# Reshaping a nanobody against an ArsR-type domain

A tryptophan on one of the target's helices offered a broad aromatic face to the binder. The target was an HTH arsR-type domain-containing protein from Bacillota, and the binder was a 120-residue nanobody. All structures and changes in binding were computed predictions, not measurements.

Target sequence: MLEGVKIEALSRLFKVFGEPTRIKILWALNVHELCVLDICEVLDMTKSAVSHQLSTLKEAKLVKSRREGKEVYYSLDDEHVKEIFETGIVHVSHRCREGEKE

Starting nanobody: QVQLQESGGGLVQAGGSLRLSCAASGSDVYILLADWDRQAPGKQRELVATISRRGITGYADSVKGRFTISRDNAKNTVYLQMNSLKPEDTAVYYCNAHILDRGSGINEYWGQGTQVTVSS

Predicted complex (target, then binder):
């Protein structure tokens, strides 16, 4: 049984995951780290939209950043975040095919 | 641009094995998620197996223990090892993938299909 503090933390984690734009950003970061401009190019998004989403993701500990010179690079925060994301994608793939029939 | 090419299909006797391959073309492309689907004549297409970039897998109940999905990221290729084949496995097998490409972002691609025929 999870304690109340852990229940709230887990709820907030999934609420942050639960936004499609943030899912796309997390998926792009699944390969390797990217800077803001790389994410803009890959996802066809504005710099301000990407920066806003990355700030939200970083506050939620879903991504981390490092500075190299003038560039800031983002990546998935840790092994658990990667595992959660990928388990979810695999699960959804089965349910979408089985439930929706295309 | 980015294309998926399946290979490895063919005719095999029941109890035999086949290995399907699905290769993504292009440089600077990354398979984020790959599926194998199959469709037999007169039947609906069904998902057979899924693999994530980190290697997390899922399987249809009908193939668990007999089929293994795997990937080689260096070759941008996904495999389906099919063991203990049954006549019921006869179908066209399709590769499907979500691919990150520098020029076009994240998109879904389908291969043209490869025929697997299992005789009794």
């Amino acid at each position: 049984m999870l304690e109340g503090v852990k229940i709230e933390a887990l709820s907030r984690l999934f609420k942050v995951f639960g936004e499609p734009t943030r899912i796309k950003i997390l998926w792009a970061l699944n390969v390797h780290e990217l800077c803001v401009l790389d994410i803009c190019e890959v996802l066809d998004m504005t710099k301000s939209a990407v920066s806003h989403q990355l700030s939200t993701l970083k506050e939620a500990k879903l991504v981390k950043s490092r500075r190299e010179g003038k560039e800031v690079y983002y990546s998935l925060d840790d092994e658990h975040v990667k595992e959660i994301f990928e388990t979810g994608i695999v699960h959804v793939s089965h349910r979408c095919r089985e439930g929706e029939k295309e | 641009q980015v294309q998926l090419q399946e290979s490895g299909g063919g005719l095999v006797q029941a109890g035999g094995s086949l290995r399907l391959s699905c290769a993504a073309s292009g440089s600077d492309v990354y398979i984020l998620l790959a599926d194998w689907d199959r469709q037999a004549p007169g039947k609906q297409r069904e998902l057979v197996a899924t693999i994530s970039r980190r290697g997390i897998t899922g399987y249809a109940d009908s193939v668990k223990g007999r089929f293994t999905i795997s990937r080689d990221n260096a070759k941008n290729t996904v495999y389906l090892q099919m063991n203990s084949l049954k006549p019921e496995d006869t179908a066209v097998y399709y590769c499907n993938a979500h691919i990150l490409d520098r020029g076009s972002g994240i998109n879904e691609y389908w291969g043209q299909g490869t025929q697997v025929t299992v005789s009794s």

Numbering runs sequentially along each chain, without an antibody scheme. That tryptophan, the target's Trp27, lay against the nanobody's Leu32, Leu33, His98 and Ile106. Elsewhere, CDR2 met the target's Glu86, while the nanobody's Asp35 and Asp37 formed salt bridges with the target's Arg97. Each variant was made from the running best, and every replacement was in the nanobody.

## Val30 and Ile100

With valine in place of Tyr30 and isoleucine in place of Leu100, predicted association was disfavored relative to the starting design. In CDR1, tyrosine had covered the target's Val31 and His32, whereas valine reached only Val31. In CDR3, isoleucine kept the target's Val42 but traded Val31 for Ala28. Thinner coverage around Val31 may explain the loss.

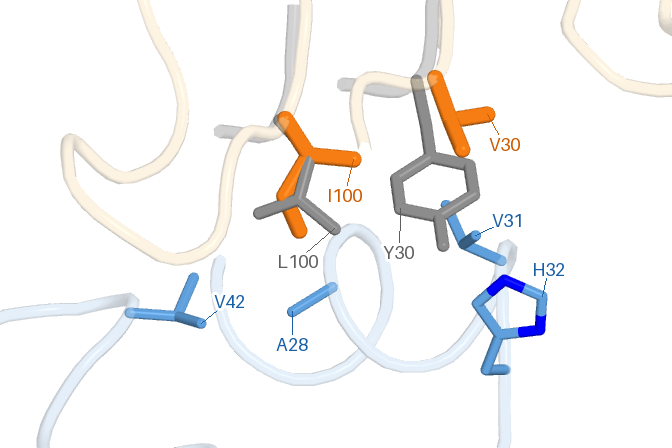
Val30 and Ile100 near target Ala28, Val31, His32 and Val42, with old side chains gray, new ones orange and target residues blue. Here and below, any dashes link polar atoms that lie close in one sampled model; some don't hold up in repeat predictions, and the text doesn't count them.

## Lys52 and Thr56

Lysine in place of Ser52, with threonine in place of Ile56, seemed to hurt predicted binding badly. In CDR2, serine had hydrogen-bonded to the target's Glu86, and isoleucine had rested against Glu86, Thr87 and Val90. The variant could not be placed reliably, so there was no evidence that lysine paired with the glutamate.

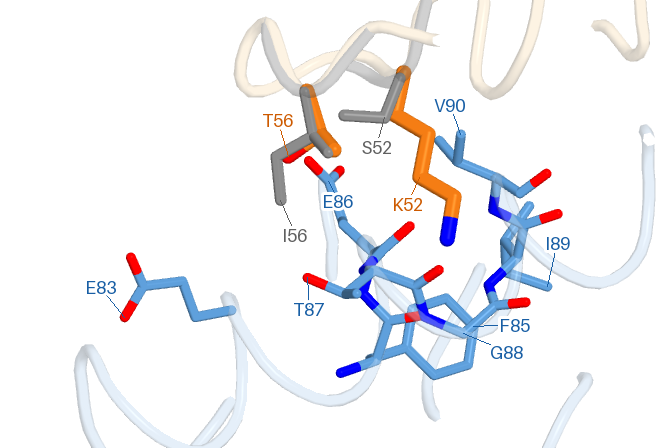
Lys52 and Thr56, laid onto the earlier pose, near target Glu86, Thr87 and Val90.

## Leu105

After leucine in place of Gly105, expected affinity stood far below that of the running best. This CDR3 glycine had only grazed the target's Val42, and the variant's position on the target was uncertain. The contacts did not explain so large a drop.

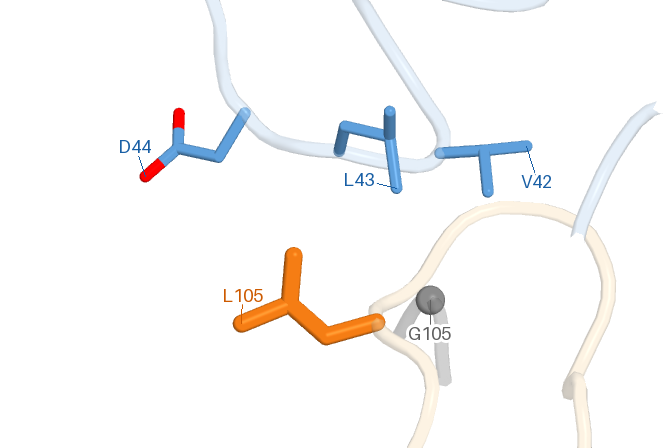
Leu105 near target Val42, Leu43 and Asp44.

## Leu30 and Phe33

The variant with leucine in place of Tyr30 and phenylalanine in place of Leu33 was judged far worse in predicted binding. No dependable pose emerged. Leu33 had sat against the target's Trp27 and Ile89, where a rigid ring might fit poorly, but losing the tyrosine beside the target's His32 could also have mattered.

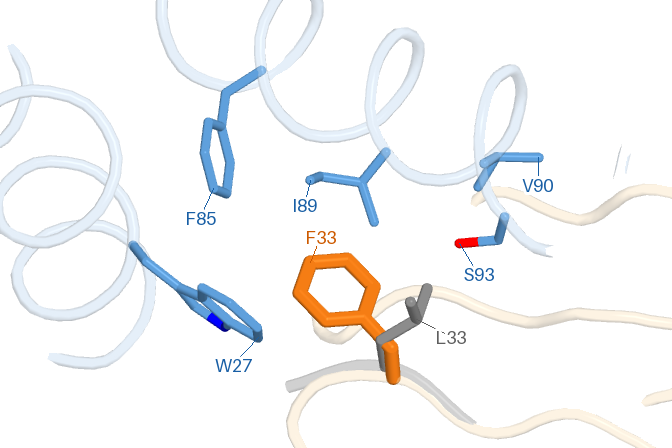
Phe33 near target Trp27, Ile89 and Val90.

## Met32 and Ser106

For modelled binding, methionine in place of Leu32 with serine in place of Ile106 was strongly detrimental. Both original residues had touched the target's Trp27, and isoleucine had also met Ala28. A small, polar serine would cover such a surface poorly, though without a trustworthy pose that remained a guess.

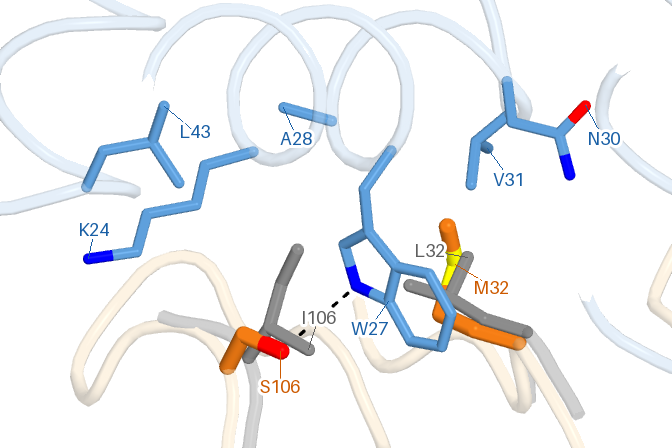
Met32 and Ser106 near target Trp27, Ala28 and Val31.

## Phe32 and Ala52

With phenylalanine in place of Leu32 and alanine in place of Ser52, computed association was heavily disfavored, and the pose was again unresolved. The pair put a bulky ring where leucine had met the target's Trp27 and removed a hydroxyl that had bonded to its Glu86. Their effects could not be separated here.

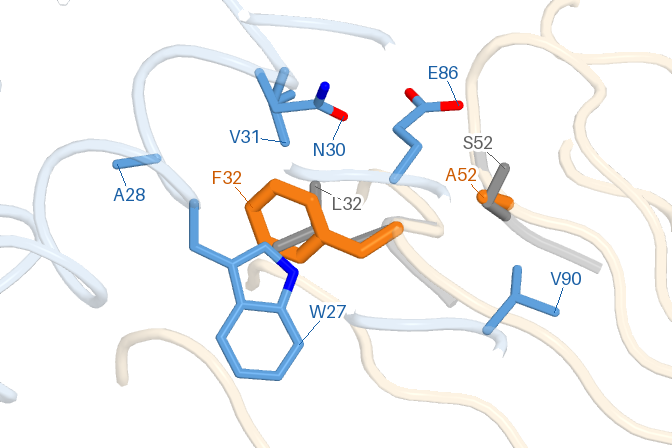
Phe32 and Ala52 near target Trp27, Val31, Glu86 and Val90.

## Tyr53

Tyrosine in place of Arg53 seemed to help predicted binding, and this variant became the running best. Like arginine, this CDR2 tyrosine lay against the target's Val31 and hydrogen-bonded through its backbone to Glu86. With the partners unchanged, a plausible reading is that an uncharged ring suited the nonpolar valine better.

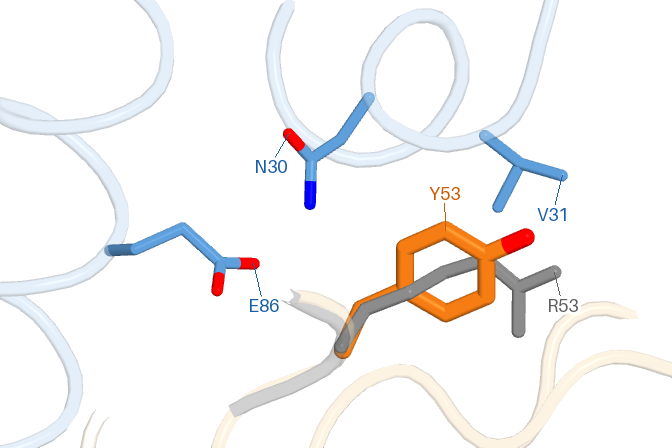
Tyr53 near target Asn30, Val31 and Glu86.

## Leu52 and Gly57

After leucine in place of Ser52 and glycine in place of Thr57, predicted affinity fell far below that of the running best. Leucine touched the target's Glu86 and Val90 without serine's hydrogen bond, and glycine gave up a faint contact with Val90. The pose shifted: CDR3 gained contacts, but the nanobody's Arg54 lost its backbone bond to Glu86. The larger residue at 52 may have pushed CDR2 out of position.

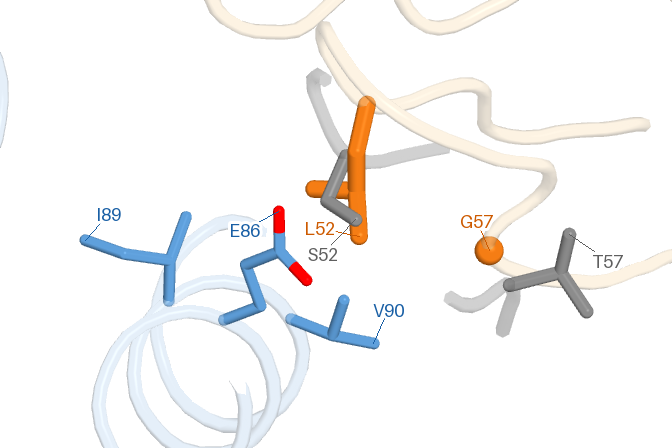
Leu52 and Gly57 near target Glu86, Ile89 and Val90.

## Arg32 and Trp98

The variant with arginine in place of Leu32 and tryptophan in place of His98 was judged much worse in modelled binding. Tryptophan kept CDR3's contact with the target's Trp27, but arginine exchanged leucine's nonpolar contact there for a bond to the Trp27 backbone and a contact with Val31. The nanobody's Leu100 left Val31, and its Arg102 lost a salt bridge to the target's Glu41. New bonds to the target's His94 apparently did not compensate.

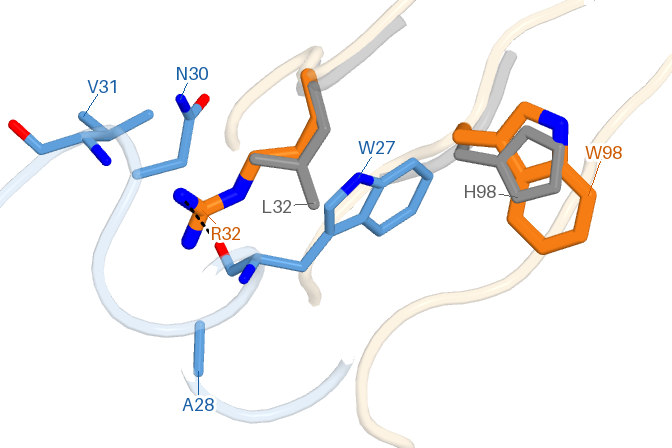
Arg32 and Trp98 near target Trp27, Asn30 and Val31.

## Met52 and Ser54

For predicted binding, methionine in place of Ser52 with serine in place of Arg54 was highly detrimental. Methionine spread over the target's Glu86, Ile89 and Val90, while the nanobody's Ile56 lost Val90. The new serine bonded to Glu86 but gave up arginine's contacts with the target's Asn30 and Lys82. Crowding at 52, lost reach at 54, or both could have been responsible.

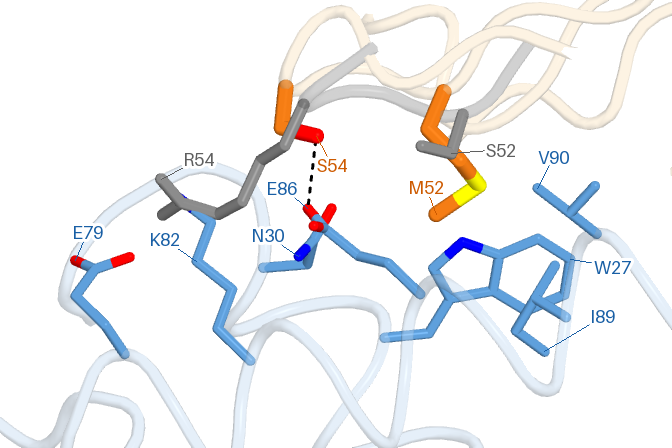
Met52 and Ser54 near target Asn30, Lys82, Glu86 and Val90.

## Arg53 and Lys58

With arginine in place of Tyr53 and lysine in place of Gly58, computed association was strongly disfavored. Arginine kept the target's Val31 and Glu86 and added Asn30. Lysine pressed against the target's Val90 and His94, which glycine had only brushed, and the nanobody's Arg54 lost its bond to the Asn30 backbone. The drop exceeded tyrosine's earlier gain, suggesting that lysine carried a cost too.

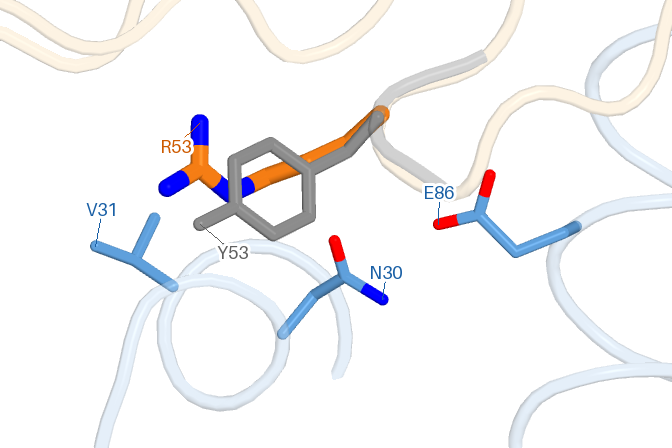
The restored Arg53 near target Asn30, Val31 and Glu86.

## Ala52 and Thr56

Alanine in place of Ser52, with threonine in place of Ile56, seemed to help predicted binding, and both were carried forward. Alanine sat lightly by the target's Glu86, Ile89 and Val90. Threonine lost the target's Thr87 but kept Val90 and bonded to Glu86 through both side chain and backbone, perhaps taking over serine's job. The nanobody's Asp35 also gained a bond to the target's Ser93.

Each replacement had appeared earlier in a losing pair. That cast suspicion on their former partners, Lys52 and Phe32, although Tyr53 had arrived since.

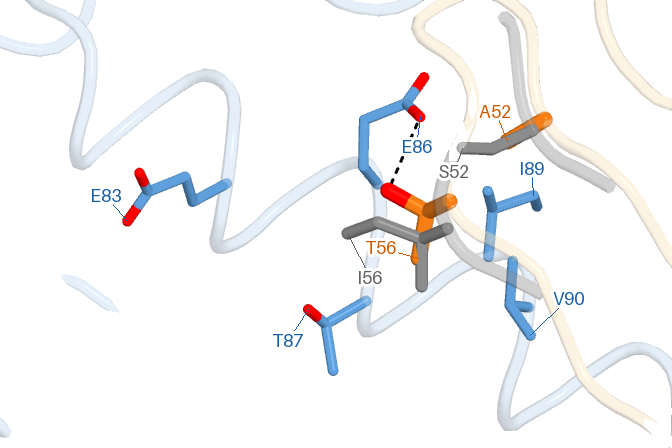
Ala52 and Thr56 near target Glu86, Thr87, Ile89 and Val90.

## Met32 and Leu102

After methionine in place of Leu32 and leucine in place of Arg102, expected affinity stood above that of the running best, and both were kept. Methionine retained the target's Trp27 and added Val31. In CDR3, leucine surrendered salt bridges to the target's Asp38 and Glu41 for light contact with His32, Leu34, Glu41 and Val42. The nanobody's Ile106 moved from Trp27 to Val42, and its Asp35 let go of Ser93. Better nonpolar coverage may have outweighed the lost polar contacts, though neither replacement was tested alone.

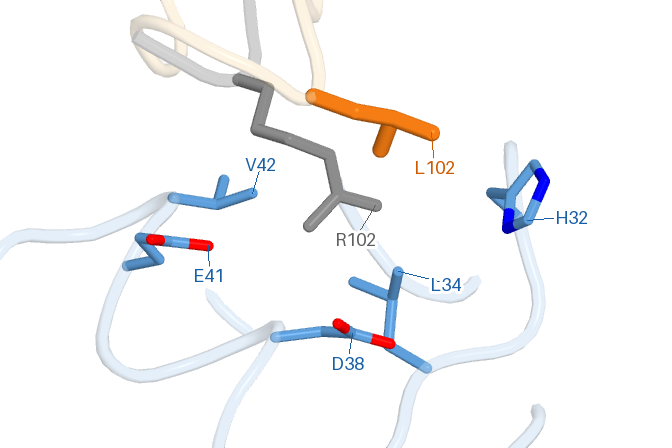
Leu102 near target His32, Leu34, Asp38, Glu41 and Val42.

## Thr102 and Leu106

The variant with threonine in place of Leu102 and leucine in place of Ile106 was judged far worse in predicted binding. Threonine only skimmed the target's Glu41, the new leucine met Trp27 instead of Val42, and the nanobody's Leu100 lost the target's Val31. CDR3 seemed to have loosened its hold on this nonpolar patch.

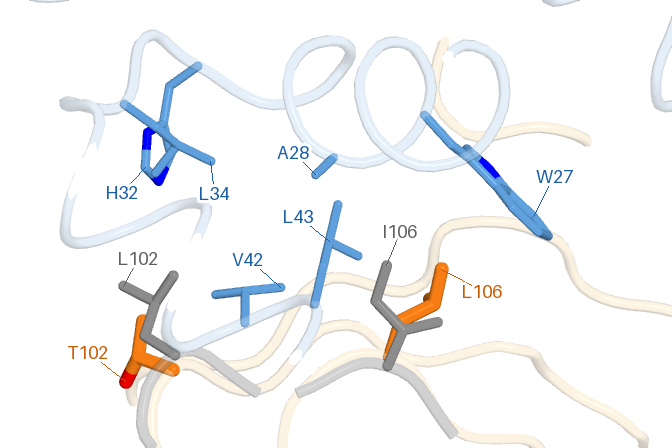
Thr102 and Leu106 near target Trp27, His32, Leu34 and Val42.

## Gly28 and His54

For modelled binding, glycine in place of Asp28 with histidine in place of Arg54 was neutral, so the running best stayed. Position 28, in CDR1, had no lasting target contact either way. Histidine preserved arginine's bonds to the target's Glu86 and Asn30 backbone and still touched Lys82. It also removed a positive charge beside that lysine, with no evident benefit.

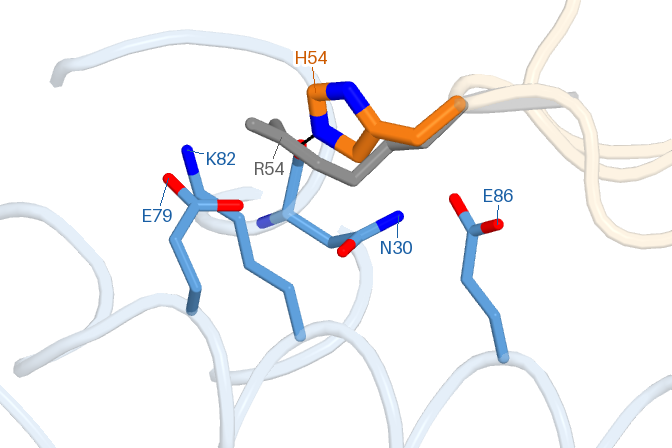
His54 near target Asn30, Lys82 and Glu86.

## Ala57

With alanine in place of Thr57, predicted association was on par with the running best, and threonine stayed. Either CDR2 residue only grazed the target's Val90, so the hydroxyl probably contributed little.

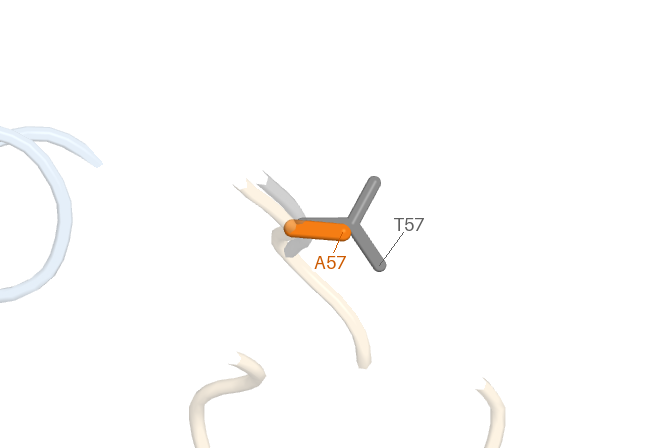
Ala57, with no target residue close enough to be drawn.

## Gly34 and His54

Glycine in place of Ala34, with histidine in place of Arg54, seemed not to matter for computed binding, and neither was kept. Position 34 in CDR1 made no consistent target contact. Histidine again held the target's Asn30, Lys82 and Glu86, suggesting that these contacts did not require arginine.

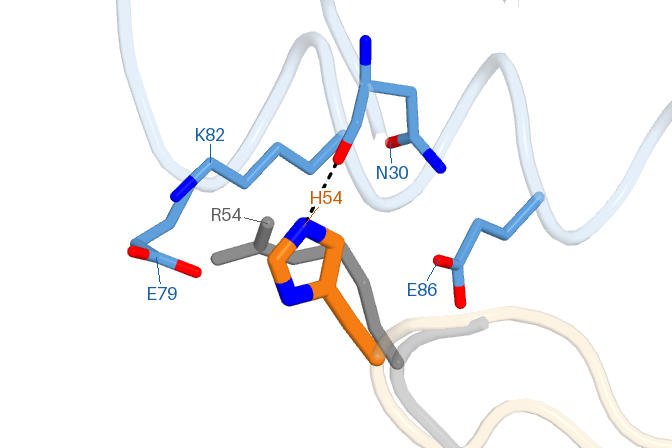
His54, from the Gly34 variant, near target Asn30, Lys82 and Glu86.

## Phe105

After phenylalanine in place of Gly105, predicted affinity stood level with that of the running best, and glycine stayed. Where glycine had brushed the target's Val42, the ring lay against Asp44, and the nanobody's Ile106 gained a backbone bond to Val42. Bulk alone was therefore an unlikely explanation for leucine's earlier loss here, though the surrounding design had changed.

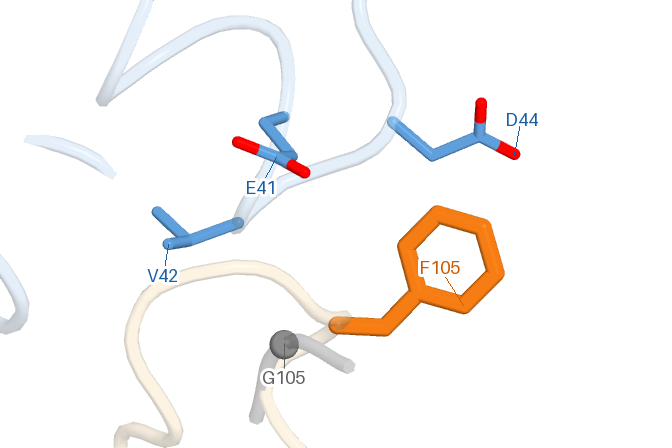
Phe105 near target Glu41, Val42 and Asp44.

## Gly28

The variant with glycine in place of Asp28 alone was judged equivalent in predicted binding and was not kept. Neither residue engaged the target steadily. This supported reading His54, its earlier partner, as neutral too.

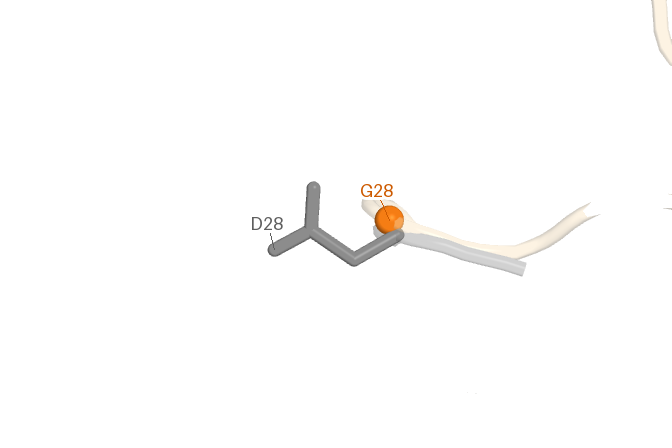
Gly28, with no target residue close enough to be drawn.

## The resulting design

The overall best carried Met32, Ala52, Tyr53, Thr56 and Leu102. Its predicted binding was far better than that of the start, and its interface was modelled with confidence.

Final nanobody: QVQLQESGGGLVQAGGSLRLSCAASGSDVYIMLADWDRQAPGKQRELVATIAYRGTTGYADSVKGRFTISRDNAKNTVYLQMNSLKPEDTAVYYCNAHILDLGSGINEYWGQGTQVTVSS

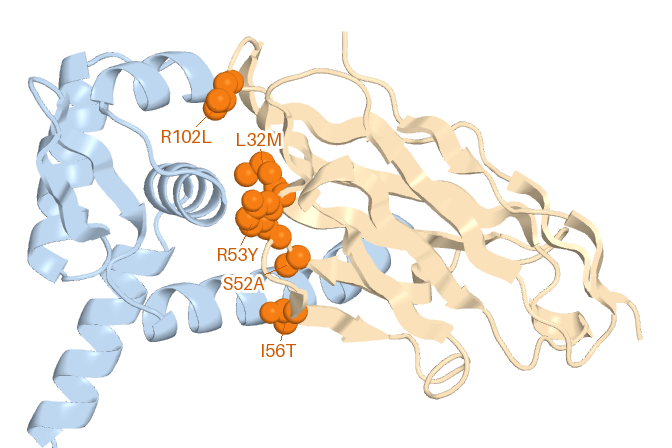
The final complex, with the target pale blue, the nanobody pale orange and side chains that differ from the start as orange spheres.

## What this target wants

The predictions favored nonpolar and aromatic cover over the target's Trp27, Val31 and Val42. The nanobody's Met32, Leu33 and His98 met Trp27; its Tyr30, Met32, Tyr53 and Leu100 surrounded Val31; and its Leu100 and Ile106 held Val42, with Leu102 nearby. Tyrosine at 53 was the only gain isolated to a single replacement.

Around the target's Glu86, the predictions favored hydrogen bonds from the CDR2 backbone and Thr56, a small residue at 52, and arginine or histidine at 54. The nanobody's Asp35, Asp37 and Asn96 engaged the target's Arg97 in both the starting and final designs, though their importance was never tested.

The predictions argued against leucine at 105 and, with the caution that these came in pairs, against long side chains at 52, lysine at 58, phenylalanine or arginine at 32, and replacing Tyr30 or Ile106. They gave no reason to prize added contacts for their own sake, since several variants gained some and still fared much worse.